# A minibinder against a perforin-1-like protein

The target is a perforin-1-like protein from the Poeciliinae, a group of livebearing fishes, and the sequence may cover just one domain of it.

Target sequence: MPSCLTSGFLLVSLLLQIGTNAAPLEPGHDLLEDKADGDVGARRNMLGTLTVIIVRGIGLNGDKIGDTDAFAKMWYGAMYFRTEEIKSDNPTWNAVFNLGHVETHLPLKVEVWDQDPTHDDCLISCTHYLTQGTHTFTCPGNGQLEVKYSLTCDPGLTGKQCELYQ

Starting binder, 75 residues: QGEEIKPDAKNAYVAYIIKKDGKTYYYAELIEDGKLKKKYSKLTKEQLQKAIQKMIKKAKKKGFKFYYEQPRKLQ

Predicted complex (target, then binder):
Amino acid sequence: MPSCLTSGFLLVSLLLQIGTNAAPLEPGHDLLEDKADGDVGARRNMLGTLTVIIVRGIGLNGDKIGDTDAFAKMWYGAMYFRTEEIKSDNPTWNAVFNLGHVETHLPLKVEVWDQDPTHDDCLISCTHYLTQGTHTFTCPGNGQLEVKYSLTCDPGLTGKQCELYQ
Amino acid sequence: QGEEIKPDAKNAYVAYIIKKDGKTYYYAELIEDGKLKKKYSKLTKEQLQKAIQKMIKKAKKKGFKFYYEQPRKLQ
């Protein structure tokens, strides 16, 4: 029963591209112009709008001497989010992530890590399937992680995963 | 200090925040075919939030990944 698995991140090609090939834009520039709409095979149900809040860790790394340097990772579909680190066994991040329009049936994966100069350690790993509405849940591990989310179905949809037509 | 986990995708939209010397900097990037295609800097918080919503929508349409990273504190 693995607690934290490496999710197959590939770091190499992005590192090569970040540092050298772009110029800053002037303030007020319109970002990321919307050009084309090819939408083939789009899902009509199990759709909603999602916001996730990584609230806080509680009692992290309880057998370690010294404070945990804690951060959280979150995955949903093809999206990844990470909080900043807080040096505390009881960090409060209140990190708000607006995921926007999503498929509702995907797992929300969250992890809490202790940053170490030589090797980061995974403290918590859990997977949670979403229900429409506003909910808070906790993930167990070496401490606890409190997560809050709000999932609102698209107009005309209902059911726990927004699967039912109204 | 410490290794940051960077986005691993050939095709991705990336939003990130750097906190340095009491100042906060906001960035948005497009990576396509493993190459930095566009980079936006000197963004306000509001401009980055607007860009994030557009980036998420474009990523879903193109089958690209989306990454939103906040900075690590450095010692």
């Amino acid at each position: 029963m693995p607690s934290c698995l490496t999710s197959g991140f590939l770091l190499v090609s992005l590192l090569l591209q970040i540092g050298t090939n772009a110029a800053p834009l002037e303030p007020g520039h319109d970002l990321l112009e919307d050009k084309a709409d090819g939408d083939v095979g789009a899902r009509r149900n199990m759709l909603g709008t999602l916001t996730v809040i990584i609230v806080r860790g509680i009692g992290l790394n309880g057998d370690k001497i010294g404070d945990t340097d804690a951060f959280a990772k979150m995955w949903y579909g093809a999206m990844y989010f990470r909080t900043e680190e807080i040096k505390s066994d009881n960090p409060t991040w209140n990190a708000v992530f607006n995921l926007g329009h999503v498929e509702t049936h995907l797992p929300l994966k969250v992890e809490v890590w202790d940053q170490d100069p030589t090797h980061d350690d995974c403290l918590i790993s859990c997977t949670h399937y979403l229900t429409q509405g506003t909910h808070t849940f906790t993930c167990p591990g070496n401490g606890q992680l409190e997560v809050k989310y709000s999932l609102t179905c698209d107009p005309g949809l209902t059911g726990k995963q927004c699967e039912l037509y109204q | 200090q410490g290794e940051e986990i960077k986005p691993d995708a050939k095709n991705a939209y990336v939003a990130y925040i750097i906190k340095k010397d009491g100042k906060t900097y906001y960035y948005a990037e497009l990576i396509e075919d493993g190459k930095l295609k566009k980079k936006y800097s000197k963004l306000t918080k509001e401009q980055l939030q607007k860009a994030i919503q557009k980036m998420i929508k474009k990523a879903k349409k193109k089958g690209f990944k989306f990454y939103y990273e906040q900075p690590r504190k450095l010692q």

Nothing here has been tested in the laboratory: all structures and all effects on binding are a model's predictions.

The site includes a target strand around M79 to R82, the neighbouring strand carrying F97 and L99, and a helical stretch at D30 to L32. In the starting design, the binder's strand 4 pairs with the first of these through backbone hydrogen bonds, while its helix 1 lies alongside. Each mutant is made from, and compared with, the best design so far. Substitutions always refer to the binder.

## The terminal loops and strand 4

Q: K6, in the binder's N-terminal loop, rests against target L14. Is complex formation predicted to be favoured or disfavoured by K6E?

A: Neither; it is about the same, and the starting design stays. The binder shifts, E6 meets target S7 and hydrogen-bonds to the backbone of G8, and binder Y40 loses target L25. The gains and losses may simply offset each other.

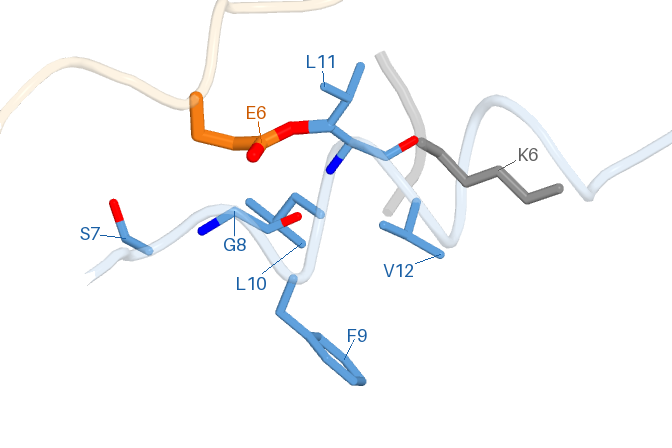
K6E near target S7, G8 and F9, with the old side chain in grey, the new one in orange and target residues in blue. The close-ups each come from a single predicted structure, whose polar contacts are dashed; the text goes by what most predictions agree on, which may be fewer bonds.

Q: Loop residue Q1 grazes target Q115 and P117, and P7 grazes target L11 and L14. I56 in helix 1 sits against target M79 and L99, while Y68 in strand 4 pairs with the backbone of target Y80 and R82 and contacts F81 and F97. What happens to predicted affinity with Q1H+P7A+I56S+Y68M?

A: It falls, and the mutant cannot be placed reliably. Losing hydrophobic bulk at 56 and a ring at 68 is a plausible cause, but the substitutions cannot be judged separately.

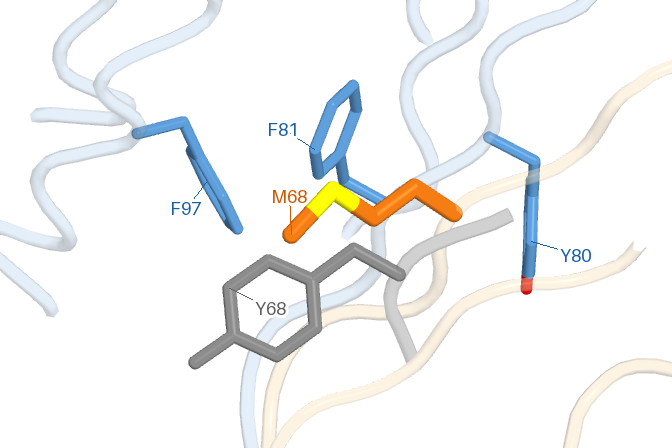
Y68M beside target Y80, F81 and F97.

Q: In helix 1, K58 touches target L32 and D34, and K61 forms a salt bridge with target D37. F66 in strand 4 pairs with the backbone of target A78 and Y80 and lies against M79 and F81; loop residue R72 has no lasting partner. Would K58L+K61I+F66I+R72Y be expected to bind better or worse?

A: Worse, with no dependable pose. The mutant removes both an aromatic ring and positive charges near acidic target residues, and either could matter.

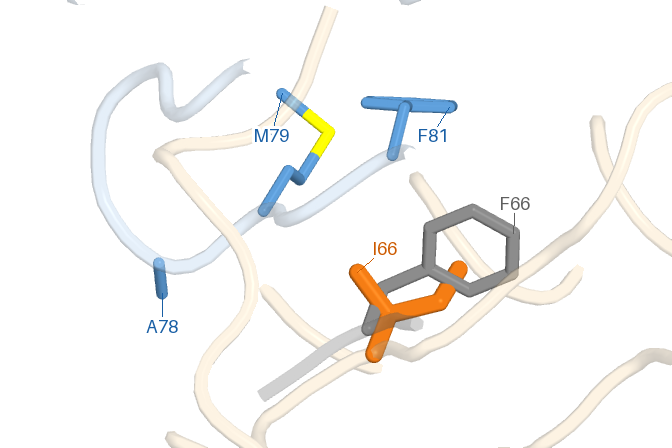
F66I beside target A78, M79 and F81.

Q: The ring of Y68 lies against target F81 and F97. Which direction does predicted binding move with Y68R alone?

A: Downward, and the binder's position becomes uncertain. Arginine can still make backbone hydrogen bonds, so the likely problem is a flexible, charged side chain where a ring meets the phenylalanines.

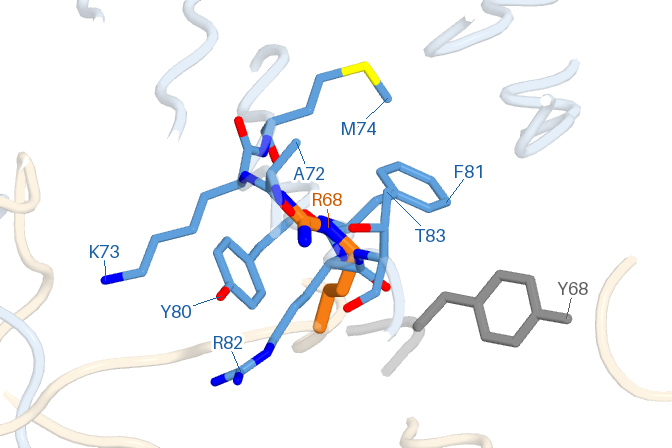
Y68R among target Y80, F81 and R82.

Q: R72, in the loop after strand 4, makes no consistent target contact. Does R72V favour or disfavour the modelled complex?

A: Neither, and it is not kept. A side chain without a partner may have little to lose, although this mutant has no reliable pose, so that reading is tentative.

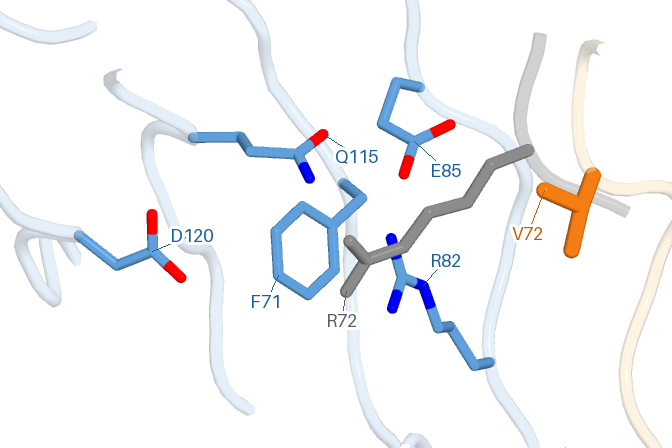
R72V near target R82 and E85.

## The N-terminal loop, strand 2 and helix 1

Q: Loop residue E3 and strand 2 residue I31 have no steady partners. I5 leans on target K73, and K60 in helix 1 hydrogen-bonds to the backbone of target H101. What happens to predicted affinity with E3D+I5L+I31Y+K60R?

A: It rises, and this becomes the best design so far. In a shifted pose, L5 meets target S13, Y31 brushes target Q17, and binder K65 gains contact with target A78. D3 stays free, while R60 only skims target H101 and V102. No single substitution can be credited.

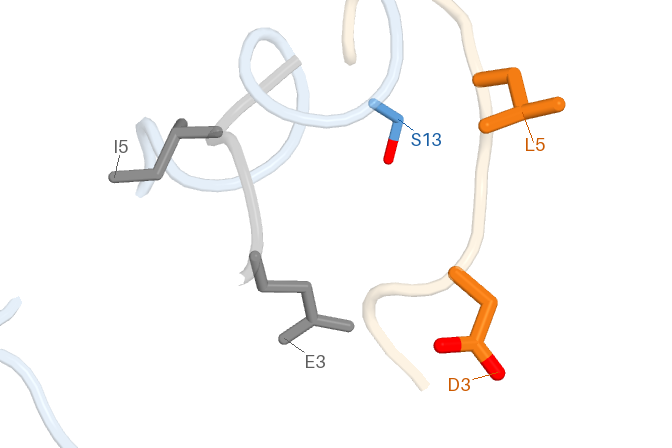
I5L and E3D, with target S13.

Q: Loop residues D3 and L43 make no stable contact. Y27 in strand 2 grazes target G19, and loop residue K42 grazes target A22 and P24. Is D3S+Y27D+K42L+L43I predicted to bind better or worse?

A: Much worse, with no trustworthy placement. Such light contacts do not explain the loss. Aspartate is a poor strand former, so Y27D might unsettle the binder's own fold.

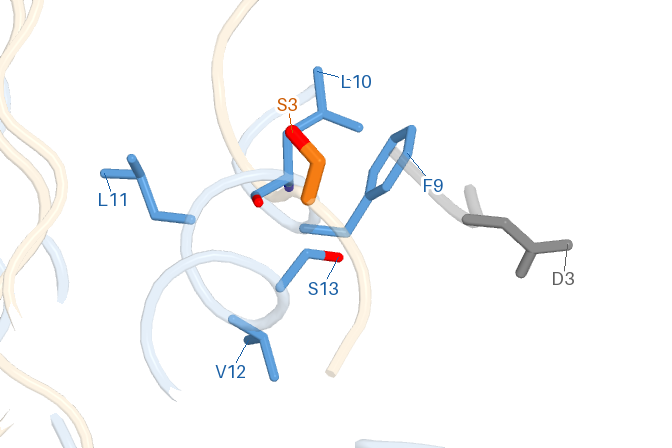
D3S near target F9 to S13.

Q: D3 is unpartnered, while K54 and I56 in helix 1 touch target L32 and target M79 and L99, respectively. K65 in strand 4 rests on target A78. Which way does predicted binding move with D3T+K54W+I56V+K65I?

A: Sharply downward, leaving no clear pose. Tryptophan may crowd target L32, or valine may underfill the space beside M79 and L99; the mutant cannot distinguish these possibilities.

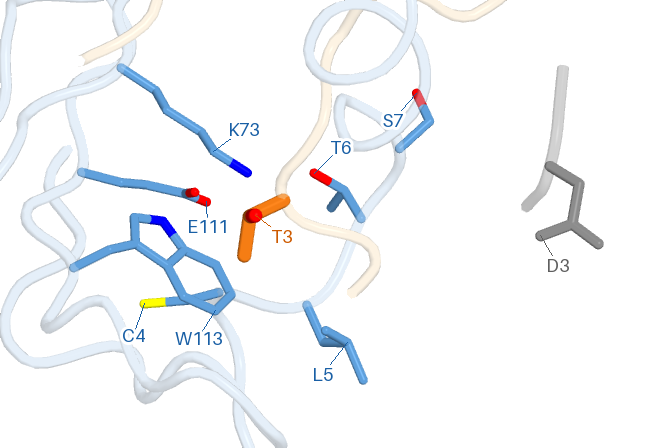
D3T near target T6, S7 and K73.

## Around target M79 and F81

Q: F66 pairs with the target's strand and sets its ring against target M79 and F81. Is complex formation predicted to be favoured or disfavoured by F66T?

A: Strongly disfavoured, with no convincing pose. Threonine suits a strand, but it is small and partly polar, and probably leaves this greasy surface uncovered.

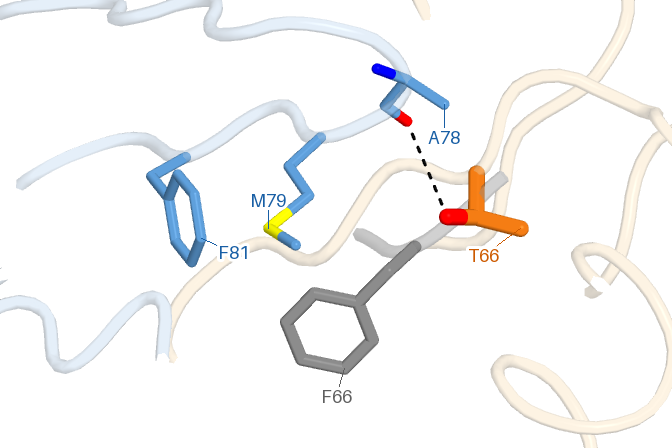
F66T beside target A78, M79 and F81.

Q: L5 contacts target S13, and I56 contacts target M79 and L99. A51 in helix 1 just reaches target L32, as loop residue F64 does target A78. How does computed affinity respond to L5A+A51V+I56L+F64K?

A: It falls steeply, and the pose is unresolved. Leucine may fit differently at 56, or F64K may weaken the binder's own packing, but neither substitution is tested alone.

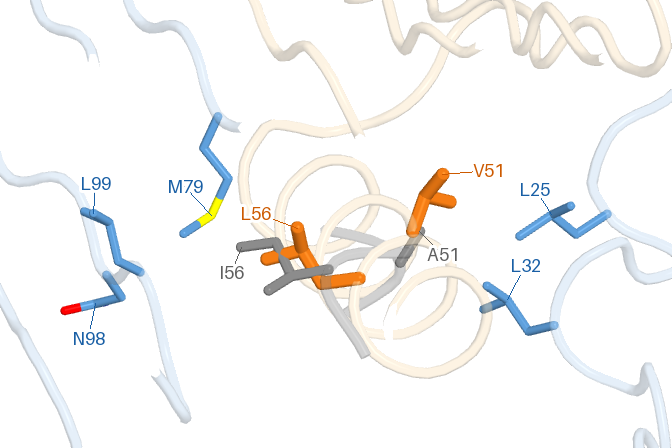
I56L and A51V near target L32, M79 and L99.

Q: With F66 lying against target M79 and F81, would F66I by itself be expected to bind better or worse?

A: Far worse, again without a reliable placement. Isoleucine is hydrophobic and at home in strands, which suggests that those properties cannot replace the reach and flat face of phenylalanine.

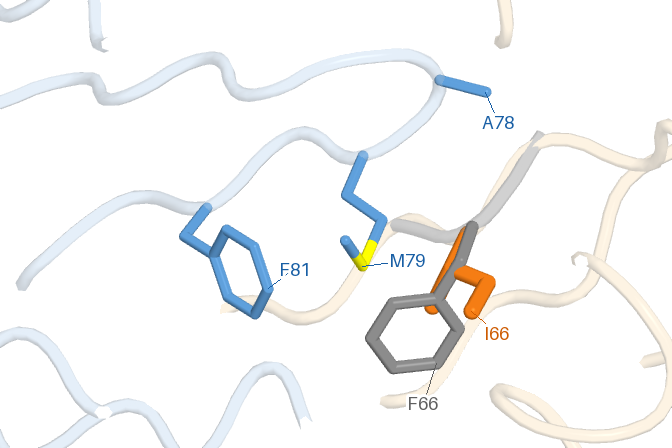
F66I against target A78, M79 and F81.

Q: Starting from the same contacts with target M79 and F81, which direction does predicted binding move with F66L?

A: Downward, and the pose is uncertain. The loss is smaller than with threonine or isoleucine, perhaps because leucine branches at the same carbon as phenylalanine and better mimics its shape.

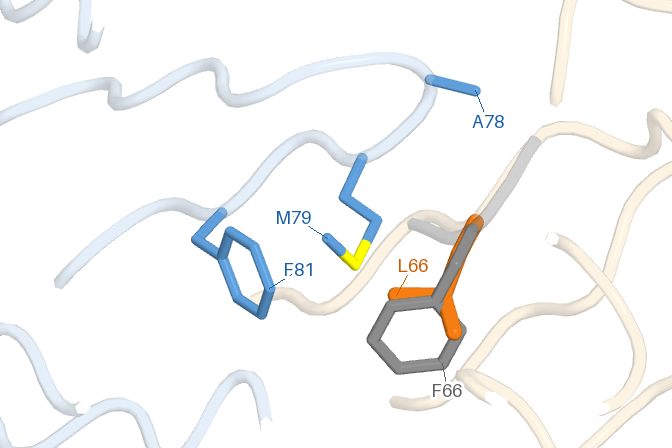
F66L with target A78, M79 and F81.

## Helix 1 and strand 3

Q: R60 in helix 1 lightly touches target H101 and V102. Does R60K, a return to the starting residue, favour or disfavour the modelled complex?

A: It favours it and is carried forward. The hydrogen bond to the backbone of target H101 returns, although the shifted pose separates binder M55 from target L31 and loosens binder Q70's packing against target R82. Lysine's compact tip may suit this spot better, and the earlier gain probably came despite K60R.

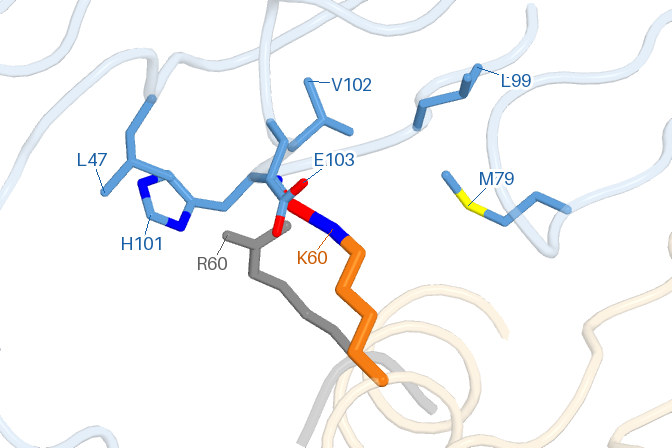
R60K near target L99, H101 and V102.

Q: K6, Y31 and strand 3 residue K37 now lack steady contacts, while K39, also in strand 3, grazes target A22. What happens to predicted affinity with K6R+Y31F+K37T+K39A?

A: It falls. R6 brushes target L11, A39 brushes target A23, and F31 and T37 remain free. As the pose shifts, binder K57 gains a salt bridge to target D34 and binder K60 meets target M79. These contacts do not account for the decline.

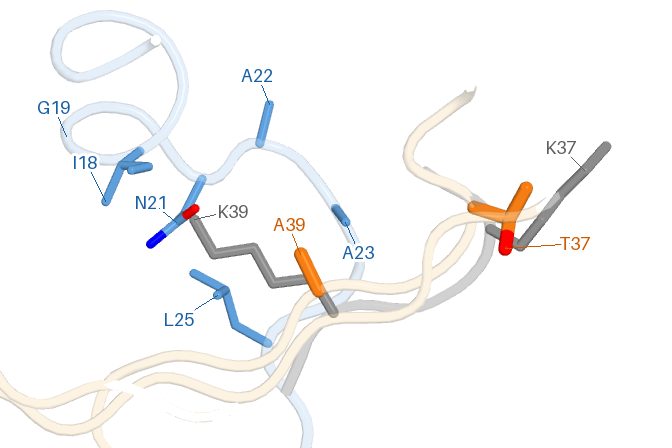
K39A and K37T near target N21, A22 and A23.

Q: K38 in strand 3 forms a salt bridge with target D30. Is K38V expected to bind better or worse?

A: Much worse. The binder moves, V38 settles against target L31, and binder K58 hydrogen-bonds to the backbone of target E33. These additions apparently cannot repay the lost charge pair on this acidic stretch.

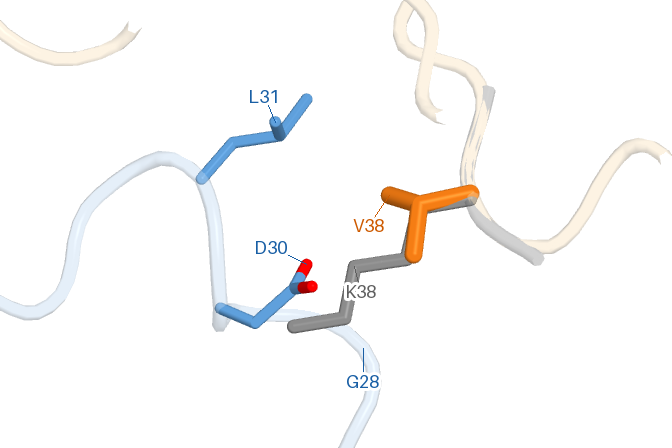
K38V beside target G28, D30 and L31.

## Strand 4 and the adjoining loop

Q: L5 and K37 currently have no stable partners, and F66 lies against target M79 and F81. Loop residue Q70 pairs with the backbone of target R82 and touches T83 and F97. Which way does predicted binding move with L5I+K37V+F66Y+Q70E?

A: Steeply downward, with no secure pose. F66Y adds a hydroxyl in hydrophobic surroundings, and Q70E puts a charge beside target F97. Either could be costly, but neither is isolated.

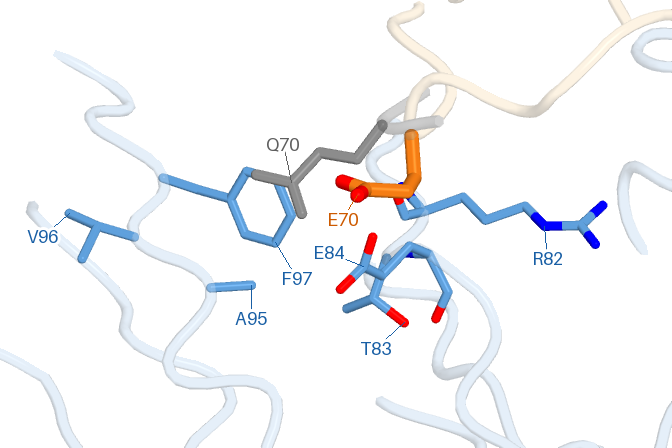
Q70E near target R82, T83, E84 and F97.

Q: Y68 still pairs with the target's strand and covers target F81 and F97. Is complex formation predicted to be favoured or disfavoured by Y68K?

A: Heavily disfavoured, and the binder cannot be positioned with confidence. As with arginine, a charged chain seems a poor replacement for a ring on this aromatic patch.

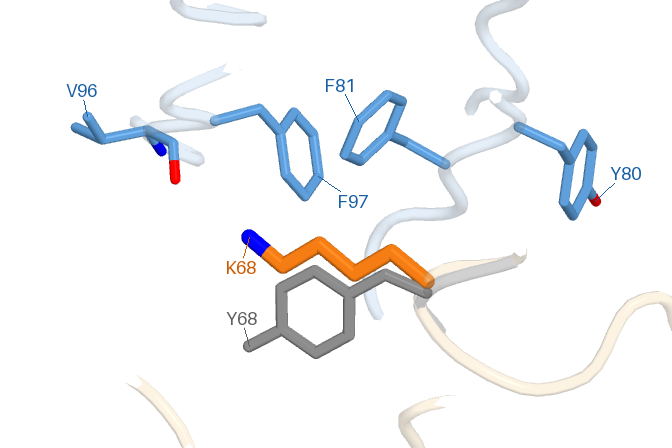
Y68K beside target Y80, F81 and F97.

Q: P71, in the loop after strand 4, lightly touches target E84 and E85. What happens to predicted affinity with P71A?

A: It rises, and the substitution is kept. A71 makes the same light contacts, while the pose shifts and binder R72 stops resting on target R82. Removing proline's constraint may let the strand end settle, though the contacts do not establish this.

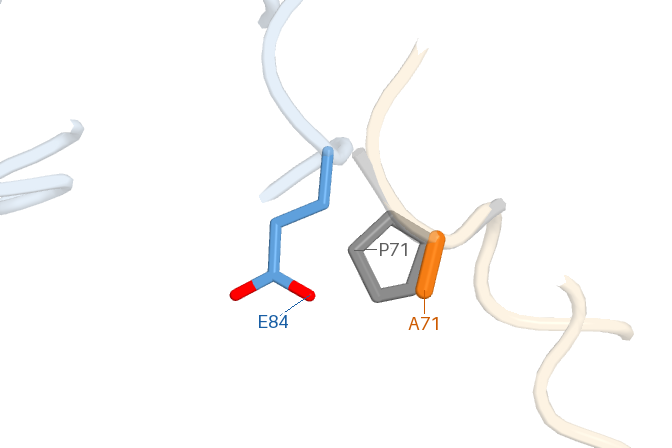
P71A beside target E84.

## The interface as a whole

The best design overall carries E3D+I5L+I31Y+P71A. It is predicted to bind far better than the starting design, and its interface is modelled with confidence.

Final sequence: QGDELKPDAKNAYVAYIIKKDGKTYYYAELYEDGKLKKKYSKLTKEQLQKAIQKMIKKAKKKGFKFYYEQARKLQ

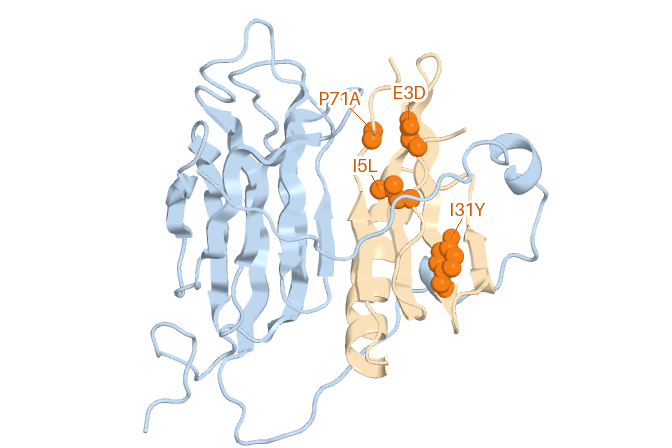
The final complex, with the target in pale blue, the binder in pale orange and side chains that differ from the start as orange spheres.

The predictions favour a binder that extends the target's sheet, with F66, Y68 and Q70 bonding to the backbone of target A78, Y80 and R82. Position 66 wants phenylalanine against target M79 and F81, and position 68 does best with its tyrosine against target F81 and F97. Binder I56 covers target M79 and L99, although its importance is untested in isolation. Around this core, binder Y13, Y40 and L43 meet target L31 and L32, and binder K19 forms a salt bridge with target E84.

The predictions also favour lysine over valine at 38 and over arginine at 60, although neither lysine is among the final pose's main contacts, and alanine over proline at 71. They argue against smaller, non-aromatic side chains at 66, positive charges at 68, and trading the charge at 38 for a hydrophobic contact.